The target is a phosphotriesterase from Gammaproteobacteria. Its binding site is a patchwork of loops, helices and strands, where charged side chains lie beside small hydrophobic surfaces.

Target sequence: MSDLTFFGWDKKPRTTLRAIKPGDIFCFKFTEDTFGFGRILSTMDEGHCAEILDFFSTEPAISAQQLEQAKRVSHPILLNSYGLFDKKSSGEWRIIASDPGYTPENIEGFYFIYGVPGDLKKIDILGNDSPISDAQAKAYPSCVPKSDAHVKSFIALA

Starting minibinder, 80 residues: EEFDFDNMTLDELFSMPFILKQFFLENRPNFTEEEIDTLTDFLKEIKDYFKEEFNDDDDEEDREDFEDFLKAFLKMIERR

Structure prediction before any mutation:
Amino acid sequence: MSDLTFFGWDKKPRTTLRAIKPGDIFCFKFTEDTFGFGRILSTMDEGHCAEILDFFSTEPAISAQQLEQAKRVSHPILLNSYGLFDKKSSGEWRIIASDPGYTPENIEGFYFIYGVPGDLKKIDILGNDSPISDAQAKAYPSCVPKSDAHVKSFIALA
Amino acid sequence: EEFDFDNMTLDELFSMPFILKQFFLENRPNFTEEEIDTLTDFLKEIKDYFKEEFNDDDDEEDREDFEDFLKAFLKMIERR
Repeated sequence: MSDLTFFGWDKKPRTTLRAIKPGDIFCFKFTEDTFGFGRILSTMDEGHCAEILDFFSTEPAISAQQLEQAKRVSHPILLNSYGLFDKKSSGEWRIIASDPGYTPENIEGFYFIYGVPGDLKKIDILGNDSPISDAQAKAYPSCVPKSDAHVKSFIALA
Repeated sequence: EEFDFDNMTLDELFSMPFILKQFFLENRPNFTEEEIDTLTDFLKEIKDYFKEEFNDDDDEEDREDFEDFLKAFLKMIERR
């Protein structure tokens, strides 16, 4: 069930961490001439887990149809949402839509890794963690929030 | 020496925990128990200072946002 509401690039130039919710659609300046798009999947203690969409545009807007057709770039990514969206940010990443009825999809078997070698934990985007061996942990990304530059590199390498 | 909050602006005090969180998460395995204790004490002092020095110029949303952030950060340190 979807309650998707678009309010666009200009409505919320900044968004506090508390106001960012699963299902929110965001838009960011990817290059000087293009915008990228994503969706917030979950709230985690470390930041907001998101998916980057494989839709890019010269306009800071995405239609409901484009959003429905877009696919996730690679895997979920943990955002440094304070640095990207909040009060002191540059305003180059913005929430442009909300979907209060959203439930995250395609999250099975995905984890972030935290802890020290020999005592690593895997944590899913819903906050459930459990031990993992050092060897198995190599299959998953670190539970470290990503900056603008890191997300752009993530997109380029995908 | 004890951290002197009186020599810092509210913007500096408000920004420091966010910088420290990212540094902590990037360097999590390298923190000693003493460093963890110091970080914990600092964050608790910031939390207490913010409550005592609450300013009517602050948006209630901004206040609640900062309180939630500190709670999550302290939880991550404990979970470590």

The binder engages the site through its first and third helices. Helix 1 meets target Glu46, Tyr82, Val116 and Pro145, while helix 3 runs from target Arg18 and Lys87 to the acidic pair Asp45 and Glu46. All structures and effects described here come from computation, not from experiment. Each variant is made from the running best, initially the starting design, and its substitutions are carried forward only if it brings a predicted gain.

## Variant 1: position 21

Methionine in place of Lys21, in binder helix 1, gives a predicted loss. The lysine lies against target Glu46 and hydrogen-bonds to its backbone, whereas methionine rests on target Pro145. Binder Arg28 also loses its salt bridge to target Glu46, and binder Asp62 gains one to target Arg14 but sits near the like-charged Asp86. The new contacts apparently do not repay these changes.

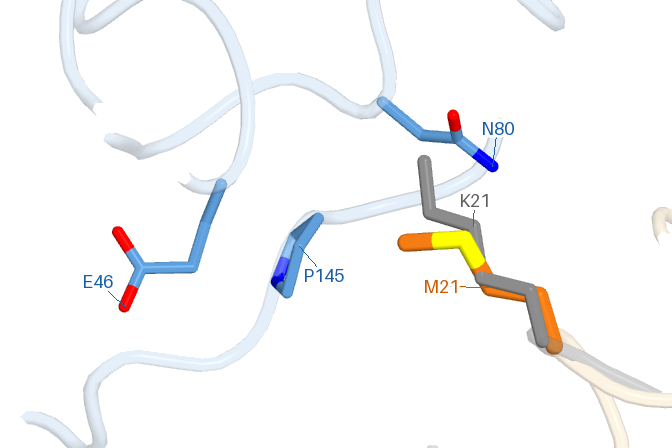
Methionine (orange) in place of Lys21 (gray, overlaid on the new pose), with target Glu46, Asn80 and Pro145 in blue. Throughout, dashed lines are the polar contacts of just the one model drawn; the discussion ignores those that don't recur across predictions.

## Variant 2: position 65

With leucine in place of Asp65 in helix 3, predicted affinity falls sharply. The aspartate touches target Leu17 and Arg18 and hydrogen-bonds to the Arg18 backbone, although it lies near target Asp86. The variant cannot be placed reliably, which suggests that removing the charge repulsion is not enough when the new side chain offers the backbone no polar partner.

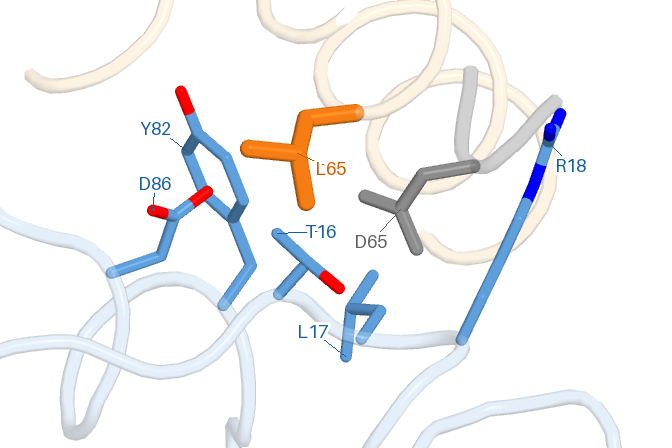
Leucine in place of Asp65, with target Leu17, Arg18 and Asp86.

## Variant 3: positions 14, 21 and 62

Lysine in place of Phe14, methionine in place of Lys21 and leucine in place of Asp62 produce a predicted loss. Phe14 only grazes target Tyr82, but Asp62 forms a salt bridge with target Lys87 that leucine cannot make. The new pose is uncertain, and since Met21 is unfavorable alone, the other two substitutions need not be responsible.

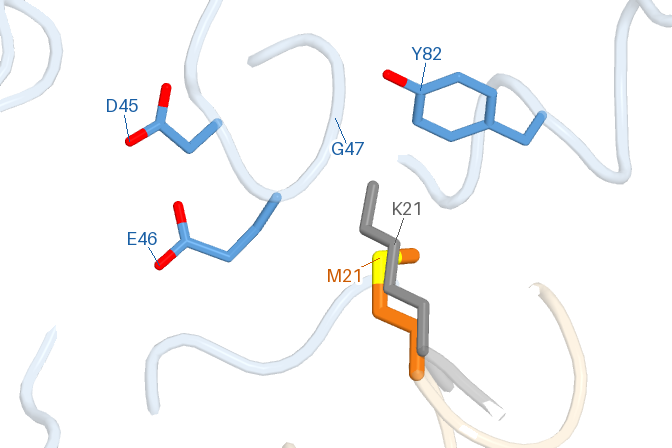
Methionine in place of Lys21, with target Asp45, Glu46 and Tyr82.

## Variant 4: positions 14, 18 and 62

Alanine in place of Phe14, tyrosine in place of Phe18 and proline in place of Asp62 lower predicted affinity. The binder adopts a different pose in which none of the three makes a steady contact, giving up the packing of Phe18 on target Tyr82 and the bridge to target Lys87. Proline may also disturb helix 3.

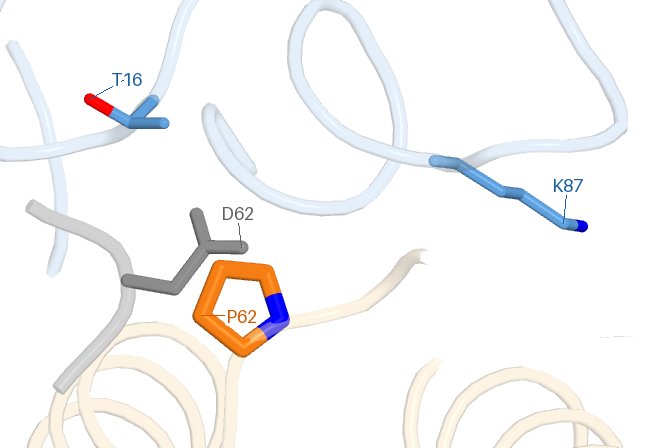
Proline in place of Asp62, with target Thr16 and Lys87.

## Variant 5: positions 21, 22 and 79

Serine in place of both Lys21 and Gln22, with methionine in place of Arg79, brings a large predicted loss. The original residues supply hydrogen bonds to the target backbone at Glu46 and Pro145 and, from Arg79, a salt bridge to target Glu46. No dependable pose emerges, plausibly because so much polar anchoring goes at once.

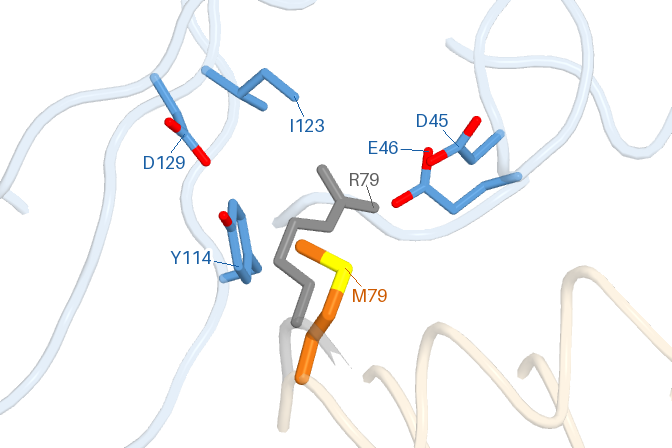
Methionine in place of Arg79, with target Asp45, Glu46 and Tyr114.

## Variant 6: position 22

Glycine in place of Gln22 results in a predicted loss. The glutamine hydrogen-bonds to the backbone of target Pro145, and the variant's placement is unclear. That bond need not be the cause, since glycine also tends to destabilize a helix.

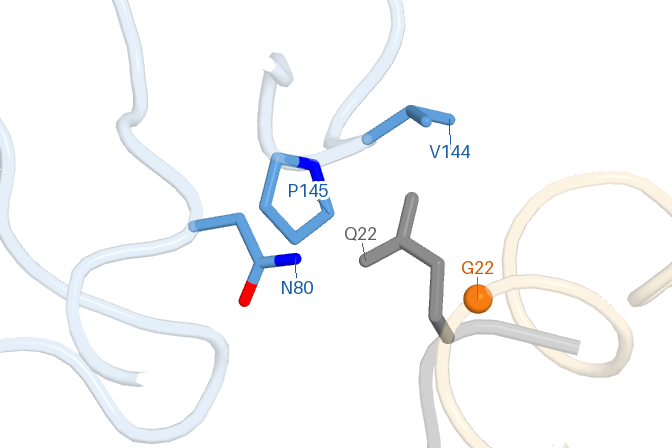
Glycine in place of Gln22, with target Asn80, Val144 and Pro145.

## Variant 7: position 76

With arginine in place of Met76 in helix 3, predicted affinity drops steeply. Methionine lies against target Asp45 and Glu46, so a positive charge might seem suitable, yet the variant finds no convincing pose. The position may be too confined for a bulky, strongly hydrated group, particularly with binder Lys75 and Arg79 nearby.

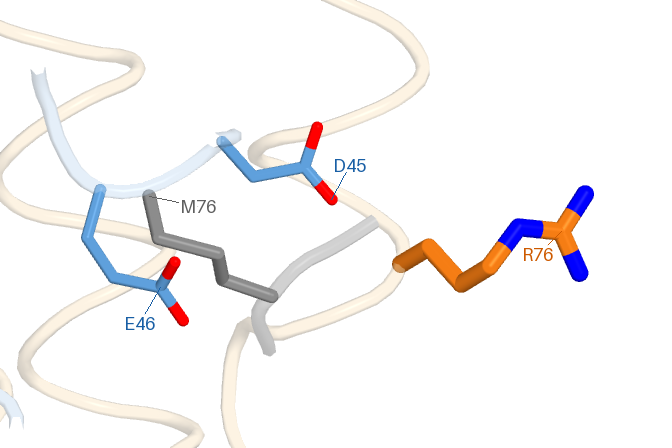
Arginine in place of Met76, overlaid on the earlier pose, with target Asp45 and Glu46.

## Variant 8: positions 21, 25 and 80

Leucine in place of Lys21, threonine in place of Leu25 and tryptophan in place of Arg80 yield a predicted gain, and this variant becomes the running best. The terminal arginine hardly reaches the target, whereas tryptophan lies against target Glu46, Tyr114 and Cys143 and hydrogen-bonds to Glu46. An indole suits this spot, combining a broad face with a hydrogen-bond donor.

In helix 1, Leu21 settles on target Pro145 and Thr25 on target Val144 and Pro145, both positions leaving Glu46. Binder Gln22 loses its hydrogen bond to the target backbone and Arg28 its salt bridge, but the helix gains packing on target Gly83, Val116 and Pro117. The credit cannot be assigned to any one substitution.

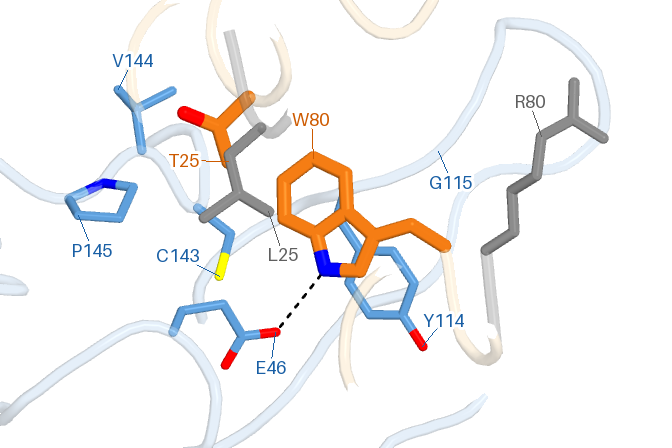
Threonine in place of Leu25 and tryptophan in place of Arg80, with target Glu46, Tyr114, Cys143, Val144 and Pro145.

## Variant 9: position 18

Isoleucine in place of Phe18 raises predicted affinity and is carried forward. In the previous running best, the phenylalanine touches target Asn80 and Gly83. Isoleucine fits against target Tyr82 and Gly83, and its backbone hydrogen-bonds to Asn80. The smaller side chain probably lets helix 1 sit more snugly, although binder Asp62 loses its packing on target Lys87.

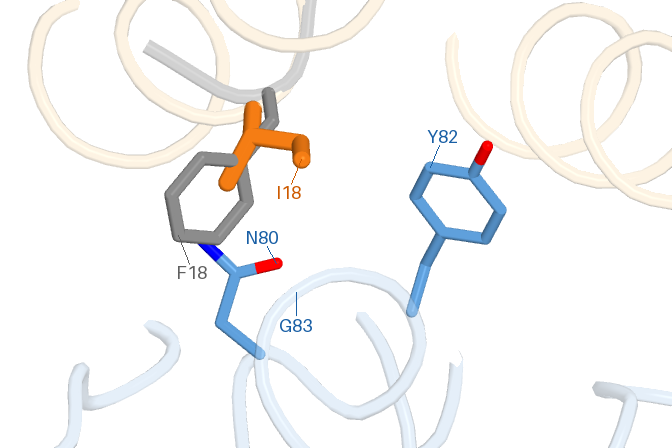
Isoleucine in place of Phe18, with target Asn80, Tyr82 and Gly83.

## Variant 10: positions 26, 28 and 69

Glycine in place of Glu26, isoleucine in place of Arg28 and leucine in place of Phe69 cause a large predicted loss. In the running best, these positions respectively cover target Val144, Gly115 with Val116, and Leu17 with Tyr82. The variant has no reliable pose, perhaps because shorter side chains thin the packing of both helices.

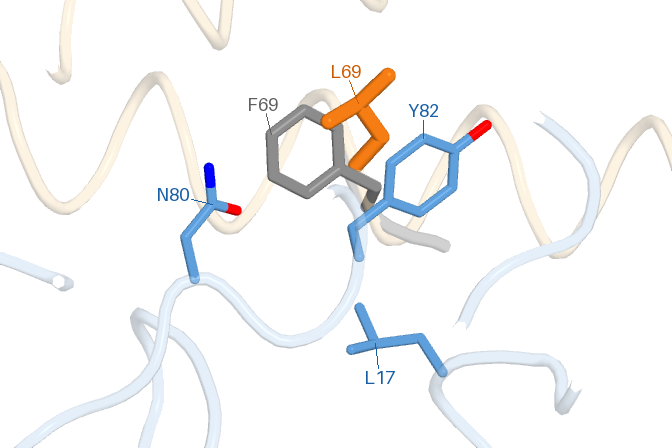
Leucine in place of Phe69, with target Leu17, Asn80 and Tyr82.

## Variant 11: positions 28, 62 and 69

With histidine in place of Arg28, tyrosine in place of Asp62 and valine in place of Phe69, predicted affinity falls a long way. Tyrosine cannot keep the salt bridges that Asp62 now makes to target Arg14 and Lys88, and valine offers target Tyr82 much less surface than a ring does. Either could matter, but the pose is too uncertain to tell.

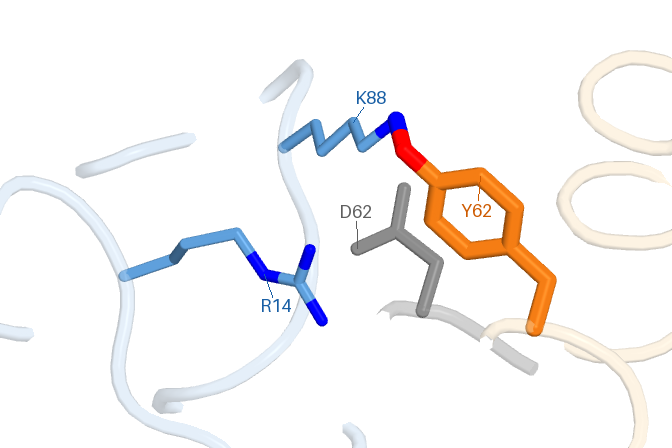
Tyrosine in place of Asp62, with target Arg14 and Lys88.

## Variant 12: positions 61, 65 and 80

Asparagine in place of Glu61, glutamate in place of Asp65 and phenylalanine in place of Trp80 lead to a heavy predicted loss, with no well-defined complex. Beforehand, Glu61 rests on target Thr16 and Asp65 hydrogen-bonds to the backbone of target Leu17. Glutamate may be too long for that bond while still repelling target Asp86, and phenylalanine has no donor for target Glu46.

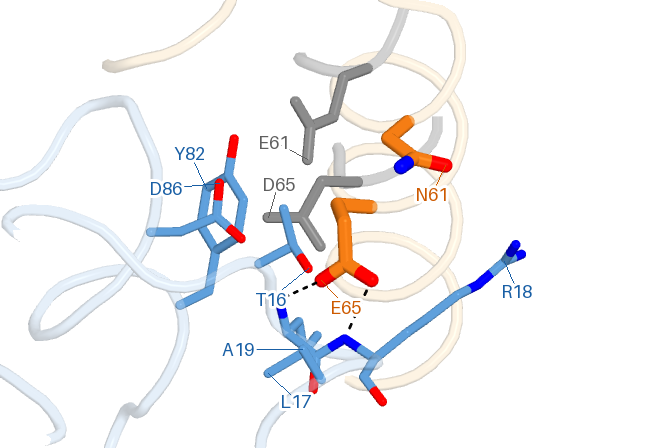
Glutamate in place of Asp65 and asparagine in place of Glu61, with target Thr16, Leu17, Tyr82 and Asp86.

## Variant 13: positions 22, 65 and 75

With valine in place of Gln22, asparagine in place of Asp65 and arginine in place of Lys75, predicted affinity rises, and all three enter the running best. Asn65 keeps the hydrogen bond to the backbone of target Leu17 and replaces the repulsion from target Asp86 with another hydrogen bond. Arg75 preserves the salt bridge to target Asp45, while Val22 gives up a hydrogen bond to target His150 and only brushes the surface.

Elsewhere, binder Glu61 gains a salt bridge to target Arg14, and binder Ile18 loses its bond to target Asn80. The amide at position 65 is the most appealing explanation, though it is not tested alone.

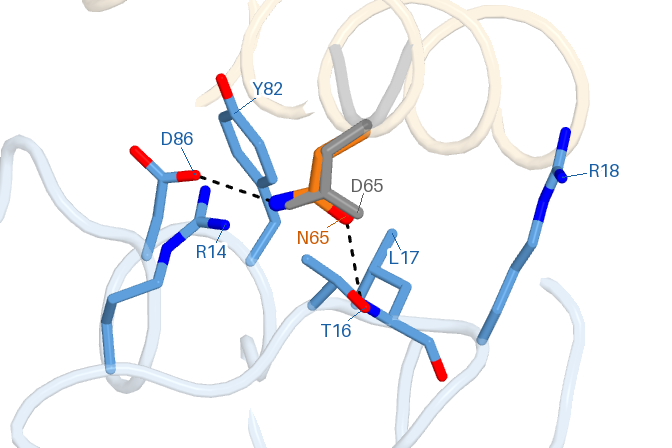
Asparagine in place of Asp65, with target Thr16, Leu17, Tyr82 and Asp86.

## Variant 14: positions 6, 21 and 76

Lysine in place of Asp6, arginine in place of Leu21 and isoleucine in place of Met76 give a large predicted loss. Asp6, in a loop, has no steady contact, while Leu21 covers target Pro145 and Met76 meets target Glu46. Without a trustworthy pose, one can only suspect that a charge suits the proline ring poorly or that branched isoleucine lacks methionine's reach.

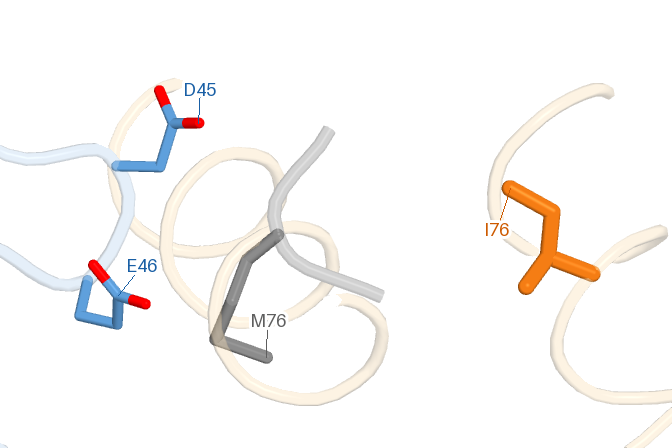
Isoleucine in place of Met76, overlaid on the earlier pose, with target Asp45 and Glu46.

## Variant 15: positions 18, 28 and 68

Valine in place of Ile18, leucine in place of Arg28 and glutamate in place of Asp68 sharply reduce predicted affinity and leave the pose unresolved. Ile18 adjoins target Tyr82 and Gly83, Arg28 lies along target Gly115 and Val116, and Asp68 pairs with target Arg18. Side-chain length may matter, but the contacts do not explain so large a fall.

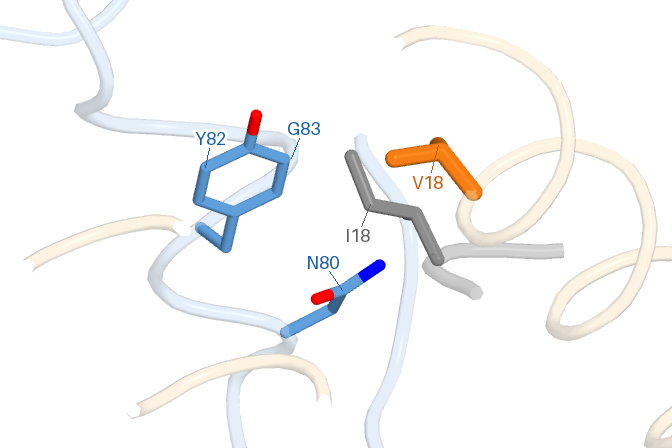
Valine in place of Ile18, with target Asn80, Tyr82 and Gly83.

## Variant 16: positions 25, 62 and 76

For isoleucine in place of Thr25, glutamine in place of Asp62 and asparagine in place of Met76, the predicted loss is large. Neutral glutamine cannot sustain the salt bridges from Asp62 to target Arg14, Lys87 and Lys88. The other substitutions may upset packing on target Val144, Pro145 and Glu46, though no secure pose confirms this.

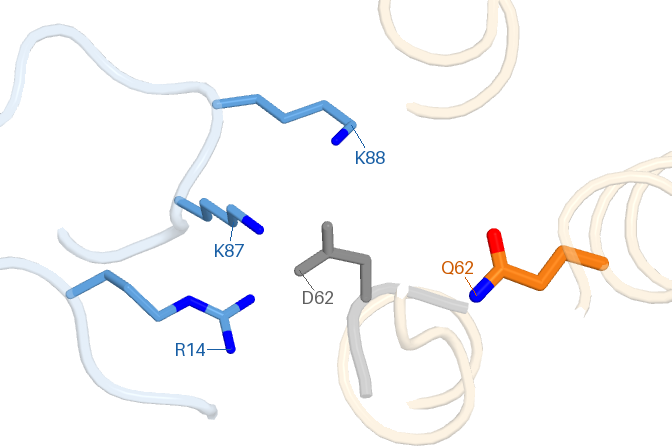
Glutamine in place of Asp62, overlaid on the earlier pose, with target Arg14, Lys87 and Lys88.

## Variant 17: positions 66, 75 and 79

With serine in place of Phe66, leucine in place of Arg75 and serine in place of Arg79, predicted affinity falls steeply. The substitutions remove a ring that rests on target Tyr82 and both charges that pair with the target's Asp45 and Glu46 patch. Helix 3 probably loses its hold in two places, and the binder cannot be positioned with confidence.

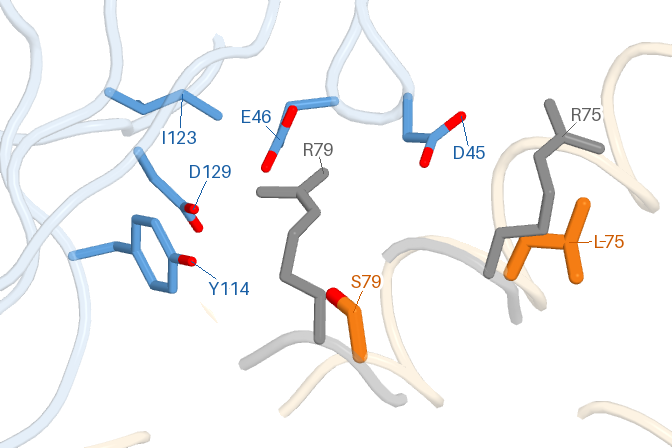
Serine in place of Arg79 and leucine in place of Arg75, with target Asp45, Glu46 and Tyr114.

## Variant 18: positions 59, 72 and 80

Serine in place of Asp59, proline in place of Ala72 and tyrosine in place of Trp80 incur a large predicted loss and an uncertain pose. Asp59 is a loop residue without a lasting contact. Proline may kink helix 3 where Ala72 meets target Asp45, and tyrosine may not reproduce the indole's fit against target Glu46, Tyr114 and Cys143.

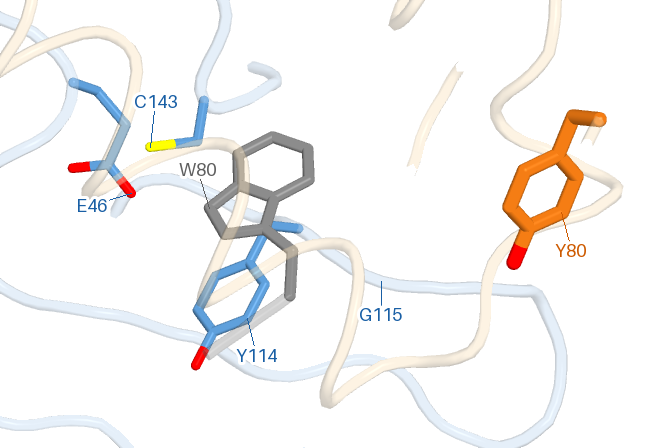
Tyrosine in place of Trp80, overlaid on the earlier pose, with target Glu46, Tyr114 and Cys143.

## What the target asks of a binder

The best design overall is variant 13, a large predicted gain over the start with a confidently modelled interface. It carries Ile18, Leu21, Val22, Thr25, Asn65, Arg75 and Trp80.

Final sequence: EEFDFDNMTLDELFSMPIILLVFFTENRPNFTEEEIDTLTDFLKEIKDYFKEEFNDDDDEEDRENFEDFLKAFLRMIERW

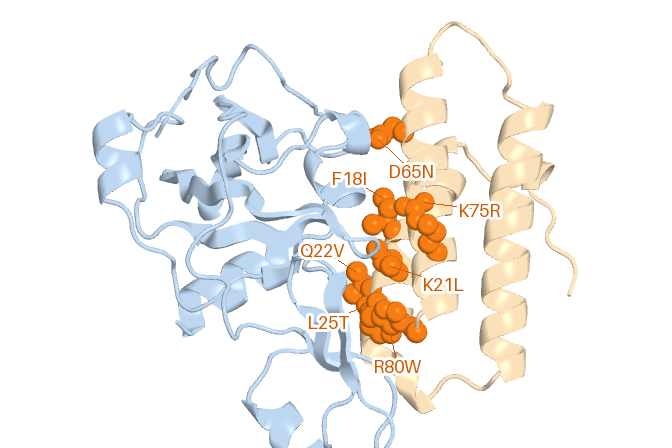
The final complex, with the target in pale blue, the binder in pale orange and the side chains that differ from the start as orange spheres.

On helix 1, the predictions favor uncharged packing groups: Ile18 against target Tyr82 and Gly83, and Leu21 and Thr25 around target Pro145. Arg28 and Pro29 extend the contact over target Val116.

On helix 3, they favor charges that complement the site. Acidic Glu61, Asp62 and Asp68 face target Arg14, Arg18, Lys87 and Lys88, while Arg75 and Arg79 face target Asp45 and Glu46. A short neutral amide at binder position 65 serves both the target backbone and Asp86, and binder Phe66 and Phe69 rest on target Tyr82. Near the binder's end, flexible Met76 and the indole of Trp80 meet target Glu46.

The predictions disfavor leucine at position 65, arginine at 76, glycine at 22 and methionine at 21, each tested alone. On the weaker evidence of combined substitutions, they also argue against removing the complementary charges, shrinking the aromatic side chains at 66, 69 and 80, or putting proline into helix 3.